Student: A cysteine sits among the helices and loops that this nanobody is modelled against. The target is an ArnR1-like winged helix-turn-helix domain-containing protein from Candidatus Lokiarchaeota archaeon Loki_b32.

Target sequence: MDLERLQESVERIKGIIKYICSHLRFSASEIEDNCKIARTTVNRYLKIWCNEKYIIWRKNRDSRNNSAYKEYEVTEKGLVIFSNFLSAVISI

Starting nanobody: QVQLQESGGGLVQPGGSLRLSCAASGSIISLYNMGWYRQAPGKQREPVAISLKNGFTGYAEPVKGRFTISRDNAQNKVYLQMNSLKPEDTAVYYCWLADPRRGRLSWGQGTQVTVSS

This is the structural model for those sequences.
């Protein structure tokens, strides 16, 4: 793996985790739209993080059209991991 | 071992404001990520706000624009300013601290907030 591809991957992960920590509840479409990352890539990260118990999801309804979607929420374990990561990689 | 003590809860009318305080002892808060959770009767605890040690803040959607988390490192306290309170904000509010060495959160005892006419 070359360094440029590794850096691009790190920037994608950083962007997603920043969104998660900024909102604490979210959907895959919100990440896709706000982070400009393809849905298949977003779903891959969310699946990994669900398996690690960093996030959970529940069925919810979009109030605009009443369609079902997954609403994700960060867990205690996820807060520890994501916040530590974000505090180490984002300077102010 | 860190100990967290919340205060500032109470009864308030809709549209009112409260300021919650979380005093930490046994640790220096500038070294840790901190935040607030809440638990309404019959519901699971839910995140409210986070304050990272590097100054980053985040909020759950229902409270965005109405609540503000802040720190006073000199007094070793974290605050939650709650404005435009609604009945659905009624809950026990818990302060937490993330110690990266332990892999879990440390919790306070909680403070009751009741928003009712």
């Amino acid at each position: 793996m070359d360094l440029e591809r590794l850096q691009e991957s790190v920037e994608r992960i950083k962007g997603i985790i920043k969104y998660i920590c900024s909102h604490l509840r979210f959907s895959a479409s919100e990440i896709e739209d706000n982070c400009k990352i393809a849905r298949t890539t977003v779903n891959r990260y969310l699946k990994i993080w669900c398996n690690e118990k960093y996030i959970i999801w529940r069925k919810n309804r979009d109030s605009r059209n009443n369609s079902a979607y997954k609403e994700y929420e960060v867990t205690e374990k996820g807060l520890v991991i994501f916040s530590n990561f974000l505090s180490a990689v984002i300077s102010i | 071992q860190v100990q967290l003590q919340e205060s500032g809860g109470g009864l308030v009318q809709p549209g009112g404001s409260l300021r919650l305080s979380c005093a930490a002892s046994g640790s220096i808060i500038s070294l840790y990520n901190m935040g607030w959770y809440r638990q309404a009767p019959g519901k699971q605890r839910e995140p409210v706000a986070i304050s990272l040690k590097n100054g980053f803040t985040g909020y759950a959607e229902p409270v965005k624009g109405r609540f503000t988390i802040s720190r006073d490192n000199a007094q070793n306290k974290v605050y939650l300013q709650m404005n435009s309170l609604k009945p659905e904000d009624t809950a026990v509010y818990y302060c937490w601290l993330a110690d990266p060495r332990r892999g879990r959160l440390s919790w306070g005892q909680g403070t009751q907030v009741t928003v009712s006419s």

How should I read the results?

Tutor: Every structure and every change in binding is a prediction, with no measurement behind it. Numbering runs sequentially along each chain, not by an antibody scheme, and mutations are always in the nanobody.

Student: What happens with phenylalanine in place of Asn54 and isoleucine in place of Trp96?

Tutor: Predicted affinity is about the same. In CDR2, the ring gives up asparagine's hydrogen bonds to the target backbone at Ser87 and Ile90 but lies against Ser87 and Ser91. In CDR3, isoleucine only grazes target Leu79, where tryptophan packs. Gains and losses may cancel, and the start remains the working design.

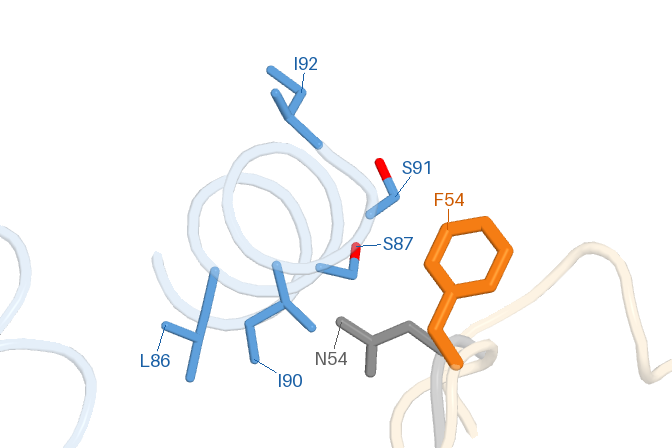
Phenylalanine in place of Asn54 near target Ser87, Ile90 and Ser91, with old side chains gray, new ones orange and target residues blue. Each close-up shows one of several predicted models, with close polar atoms joined by dashes; the text goes by what most predictions agree on, which may be fewer bonds.

Student: And serine in place of Pro100, with leucine in place of Gly103?

Tutor: Computed binding goes up. Both CDR3 positions start out hardly touching the target. Now serine hydrogen-bonds to its Asn84, and leucine rests against its Lys77 and Ile81, adding nonpolar contact. Either could be responsible, and both enter the working design.

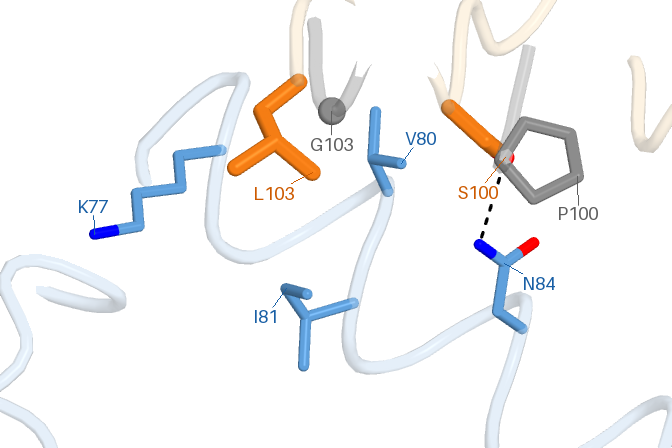
Serine in place of Pro100 and leucine in place of Gly103, with target Lys77, Ile81 and Asn84.

Student: What about lysine in place of Phe56 and isoleucine in place of Arg104?

Tutor: Predicted affinity decreases sharply, and no reliable pose emerges. In the working design, CDR2's Phe56 lies against target Lys18 and Ile90, while CDR3's Arg104 only skims the surface. Trading that ring for a positive charge beside a lysine is a plausible cause.

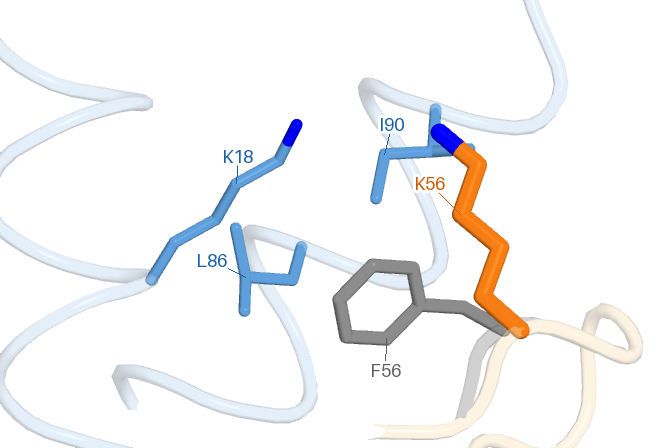
Lysine in place of Phe56, laid onto the earlier design's pose, with target Lys18, Leu86 and Ile90.

Student: Suppose we put glutamine in place of both Leu52 and Asn54?

Tutor: Computed binding goes down a long way. CDR2's Leu52 packs against target Ser83, Leu86 and Ser87; glutamine keeps the Leu86 contact and hydrogen-bonds to Ser83's backbone. Gln54 still bonds to Ser87, but no longer to its backbone, and nanobody Asn33 loses its bond to target Asn84. The longer amides may fit this helix poorly.

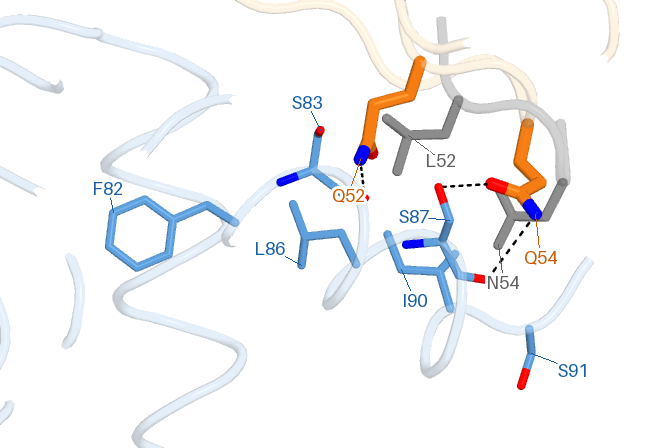
Glutamine in place of Leu52 and Asn54, beside target Ser83, Leu86 and Ser87.

Student: How about serine in place of Asn54 and threonine in place of Arg104?

Tutor: Predicted affinity decreases. Serine loses the packing and backbone hydrogen bond at target Ser87, perhaps because it is too short, and just brushes Ile92. Threonine is as marginal a contact as arginine, so I suspect position 54.

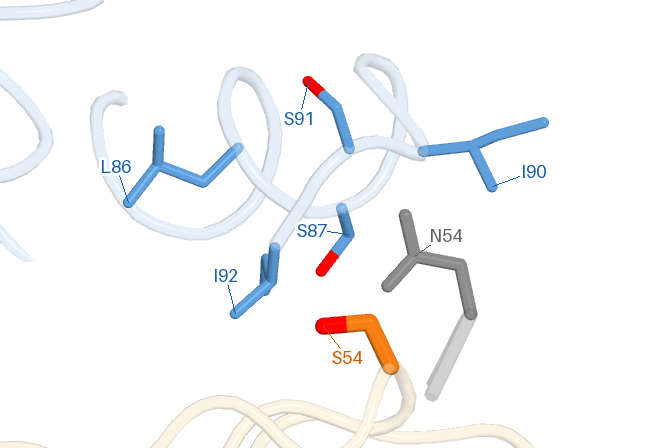
Serine in place of Asn54, near target Ser87 and Ile92.

Student: What does isoleucine do in place of both Phe56 and Ser100?

Tutor: Computed binding goes down steeply. The pose shifts: position 56 leaves target Lys18 and Ile90 to graze Met1 and Asp2, while position 100 trades its bond to Asn84 for packing on Val10. Removing a broad ring and a hydroxyl together may leave the original pose poorly anchored.

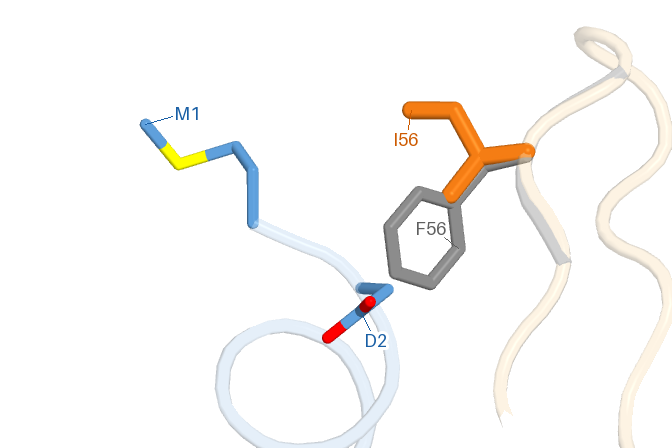
Isoleucine in place of Phe56 near target Met1 and Asp2, with the old binder laid onto the new pose.

Student: And aspartate in place of Asn33, with glutamate in place of Asp99?

Tutor: There is a large decrease in predicted affinity. Asn33, in CDR1, hydrogen-bonds to target Ser83, its backbone and Asn84. Aspartate bonds to Ser83 and Ser87 but loses the other links, possibly because its side chain cannot donate a hydrogen bond. CDR3's position 99 merely loses a faint touch on target Val80.

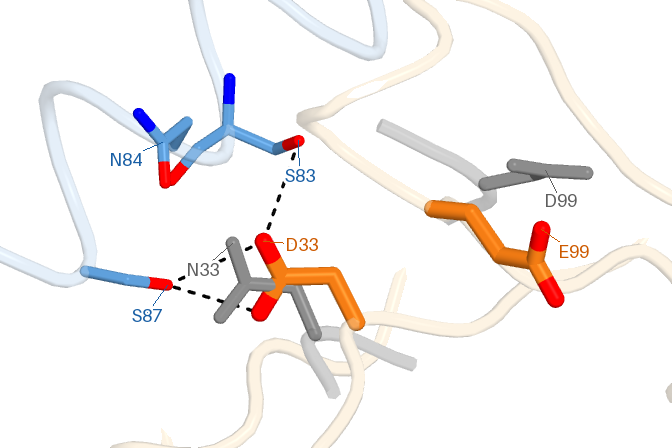
Aspartate in place of Asn33 and glutamate in place of Asp99, with target Ser83, Asn84 and Ser87.

Student: What of histidine in place of Leu52 and methionine in place of Arg104?

Tutor: Predicted affinity decreases greatly. This variant has no dependable pose to read contacts from. A rigid ring may not fit where leucine meets target Ser83, Leu86 and Ser87, though methionine's part is unknown.

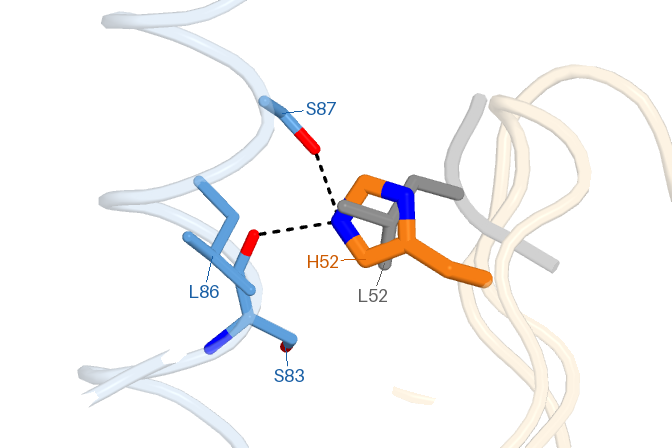
Histidine in place of Leu52, with target Ser83, Leu86 and Ser87.

Student: Say we have glycine in place of Leu103 and tyrosine in place of Arg104?

Tutor: Computed binding goes down. Glycine has no side chain to cover target Lys77 and Ile81, and tyrosine offers only a glancing touch on Val80. This suggests the leucine is useful, although nanobody Leu105 also loses its backbone bond to target Glu76.

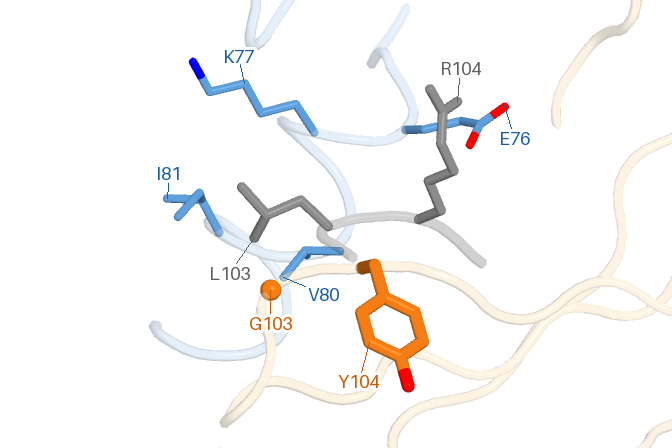
Glycine in place of Leu103 and tyrosine in place of Arg104, with target Lys77, Val80 and Ile81.

Student: What about phenylalanine in place of Ile50 and tyrosine in place of Phe56?

Tutor: Predicted affinity increases. In CDR2, Ile50 scarcely reaches target Cys21 and Leu79, whereas phenylalanine settles against Cys21 and Ser22. Tyrosine keeps the contacts with target Lys18 and Ile90 and adds Ile92. The larger side chains probably fill the interface better, and both join the working design.

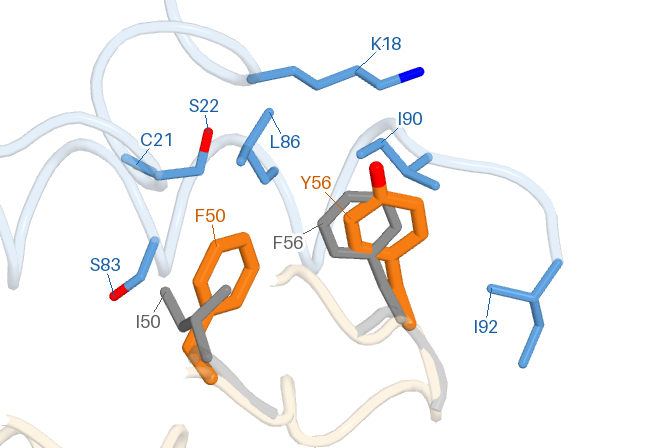
Phenylalanine in place of Ile50 and tyrosine in place of Phe56, with target Lys18, Cys21, Ser22, Ile90 and Ile92.

Student: How does serine in place of Asn54 fare alongside tyrosine in place of Leu103?

Tutor: Computed binding goes down. Tyrosine covers target Lys77 and Ile81 as leucine does. Serine touches target Ser87 but lacks asparagine's bonds to the Ser87 and Ile90 backbone, the likelier cost.

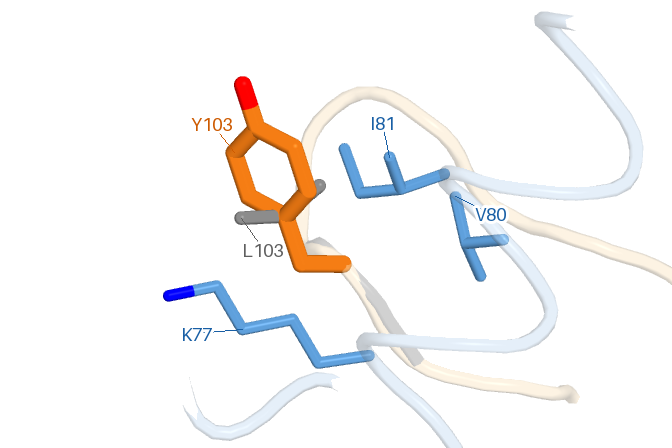
Tyrosine in place of Leu103, beside target Lys77, Val80 and Ile81.

Student: And isoleucine in place of Tyr56, with proline in place of Ser100?

Tutor: Predicted affinity decreases substantially. Isoleucine retains target Ile90 but loses Lys18 and Ile92, and proline cannot donate serine's hydrogen bond to Asn84. Nanobody Asn33 and Asn54 also lose bonds. Position 56 seems to need a ring's reach, though the two mutations are not separated.

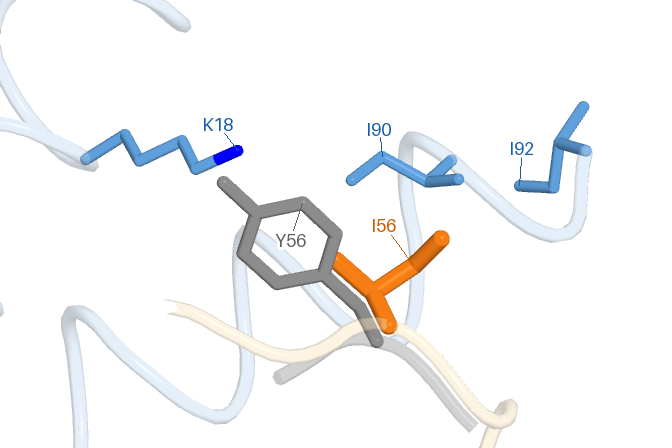
Isoleucine in place of Tyr56, with target Lys18, Ile90 and Ile92.

Student: What happens with glutamate in place of Asp99 and serine in place of Arg104?

Tutor: Computed binding holds roughly steady, and the working design stays. Before and after, both positions only skim the target around Val80. That tolerance points to position 33 as the trouble in the earlier variant carrying Glu99.

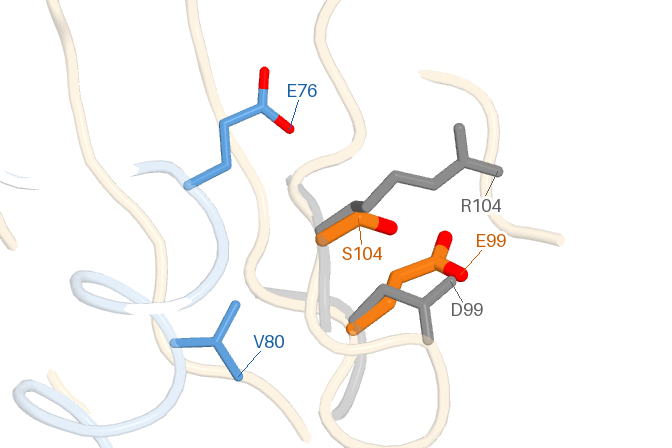
Glutamate in place of Asp99 and serine in place of Arg104, near target Glu76 and Val80.

Student: What about lysine in place of Asn54 and tryptophan in place of Tyr59?

Tutor: Predicted affinity decreases. Lysine forfeits the backbone bonds at target Ser87 and Ile90 with little packing in return, unlike the earlier phenylalanine. CDR2's position 59 only grazes target Ser22 with either ring, so lysine is the likelier cause.

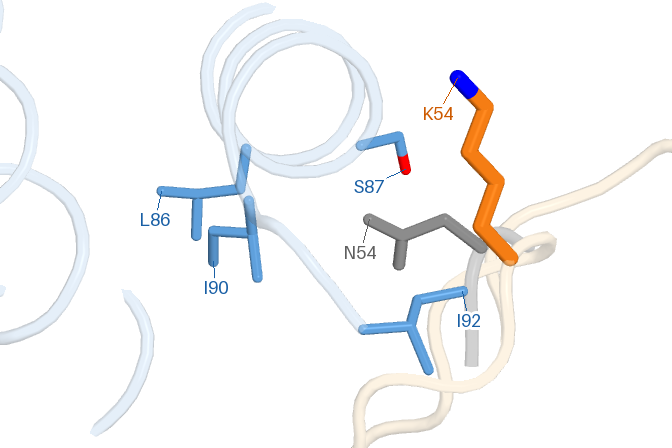
Lysine in place of Asn54, near target Ser87, Ile90 and Ile92.

Student: And valine in place of Leu52, with tryptophan in place of Leu103?

Tutor: Computed binding goes down markedly. Valine keeps target Leu86 and Ser87 but loses Ser83, whose backbone bond to nanobody Asn33 also goes. Tryptophan meets the same target residues as leucine, Lys77 and Ile81. These contacts do not fully explain so large a fall.

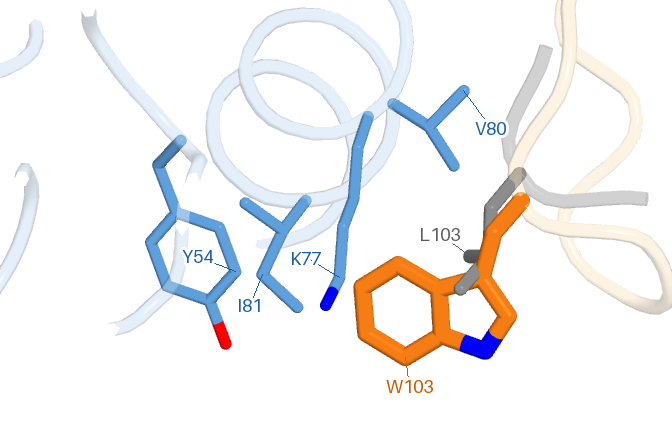
Tryptophan in place of Leu103, beside target Lys77, Val80 and Ile81.

Student: What does threonine in place of Leu52 do, with histidine in place of Gly58?

Tutor: Predicted affinity increases greatly. CDR2's Gly58 makes no lasting contact, whereas histidine lies against target Lys18 and Cys21 and hydrogen-bonds to Ser22 and the Lys18 backbone. Threonine keeps only the packing on target Ser87. Histidine's mix of flat ring and polar nitrogens looks like the source of the gain, but no variant isolates it. Both mutations are kept.

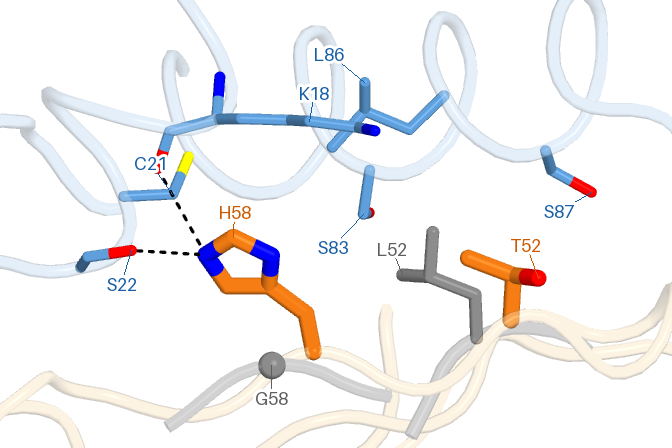
Threonine in place of Leu52 and histidine in place of Gly58, with target Lys18, Cys21, Ser22 and Ser87.

Student: Which design is best overall?

Tutor: That one, with computed binding far above the start and a confidently predicted interface. It carries Phe50, Thr52, Tyr56, His58, Ser100 and Leu103.

Final nanobody: QVQLQESGGGLVQPGGSLRLSCAASGSIISLYNMGWYRQAPGKQREPVAFSTKNGYTHYAEPVKGRFTISRDNAQNKVYLQMNSLKPEDTAVYYCWLADSRRLRLSWGQGTQVTVSS

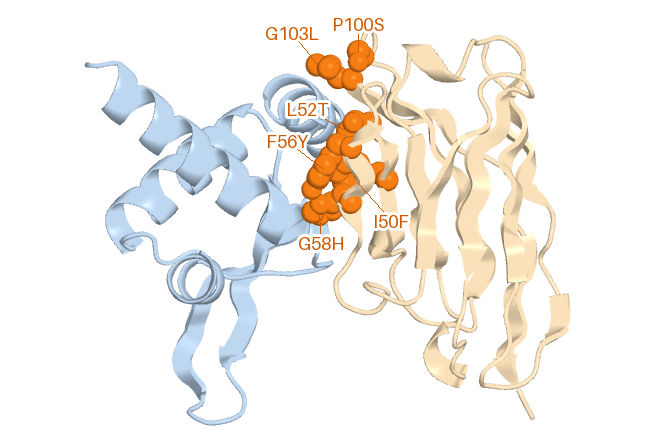
The final complex, with the target pale blue, the nanobody pale orange and side chains that differ from the start as orange spheres.

Student: So what does this target want from a binder?

Tutor: The predictions favor rings in CDR2: Phe50, finally resting on target Leu79, Ser83 and Leu86; Tyr56 across target Lys18, Leu86 and Ile90; and His58 by target Cys21 and Ser22. They favor small, neutral hydrogen-bonding side chains along the helix, with Asn33 and Ser100 serving target Ser83 and Asn84, and Asn54 meeting the backbone at Ser87 and Ile90. Leu103 covers target Lys77 and Ile81, while the nanobody's Trp96, Leu105 and Trp107 retain contacts around target Glu76, Leu79 and Val80.

With the caveat that mutations come in pairs, the predictions argue against losing the ring at 56, aspartate at 33, serine, glutamine or lysine at 54, and glycine or larger rings at 103. Position 52 calls for care: glutamine, histidine and valine all appear in much poorer variants, and threonine is seen only with His58.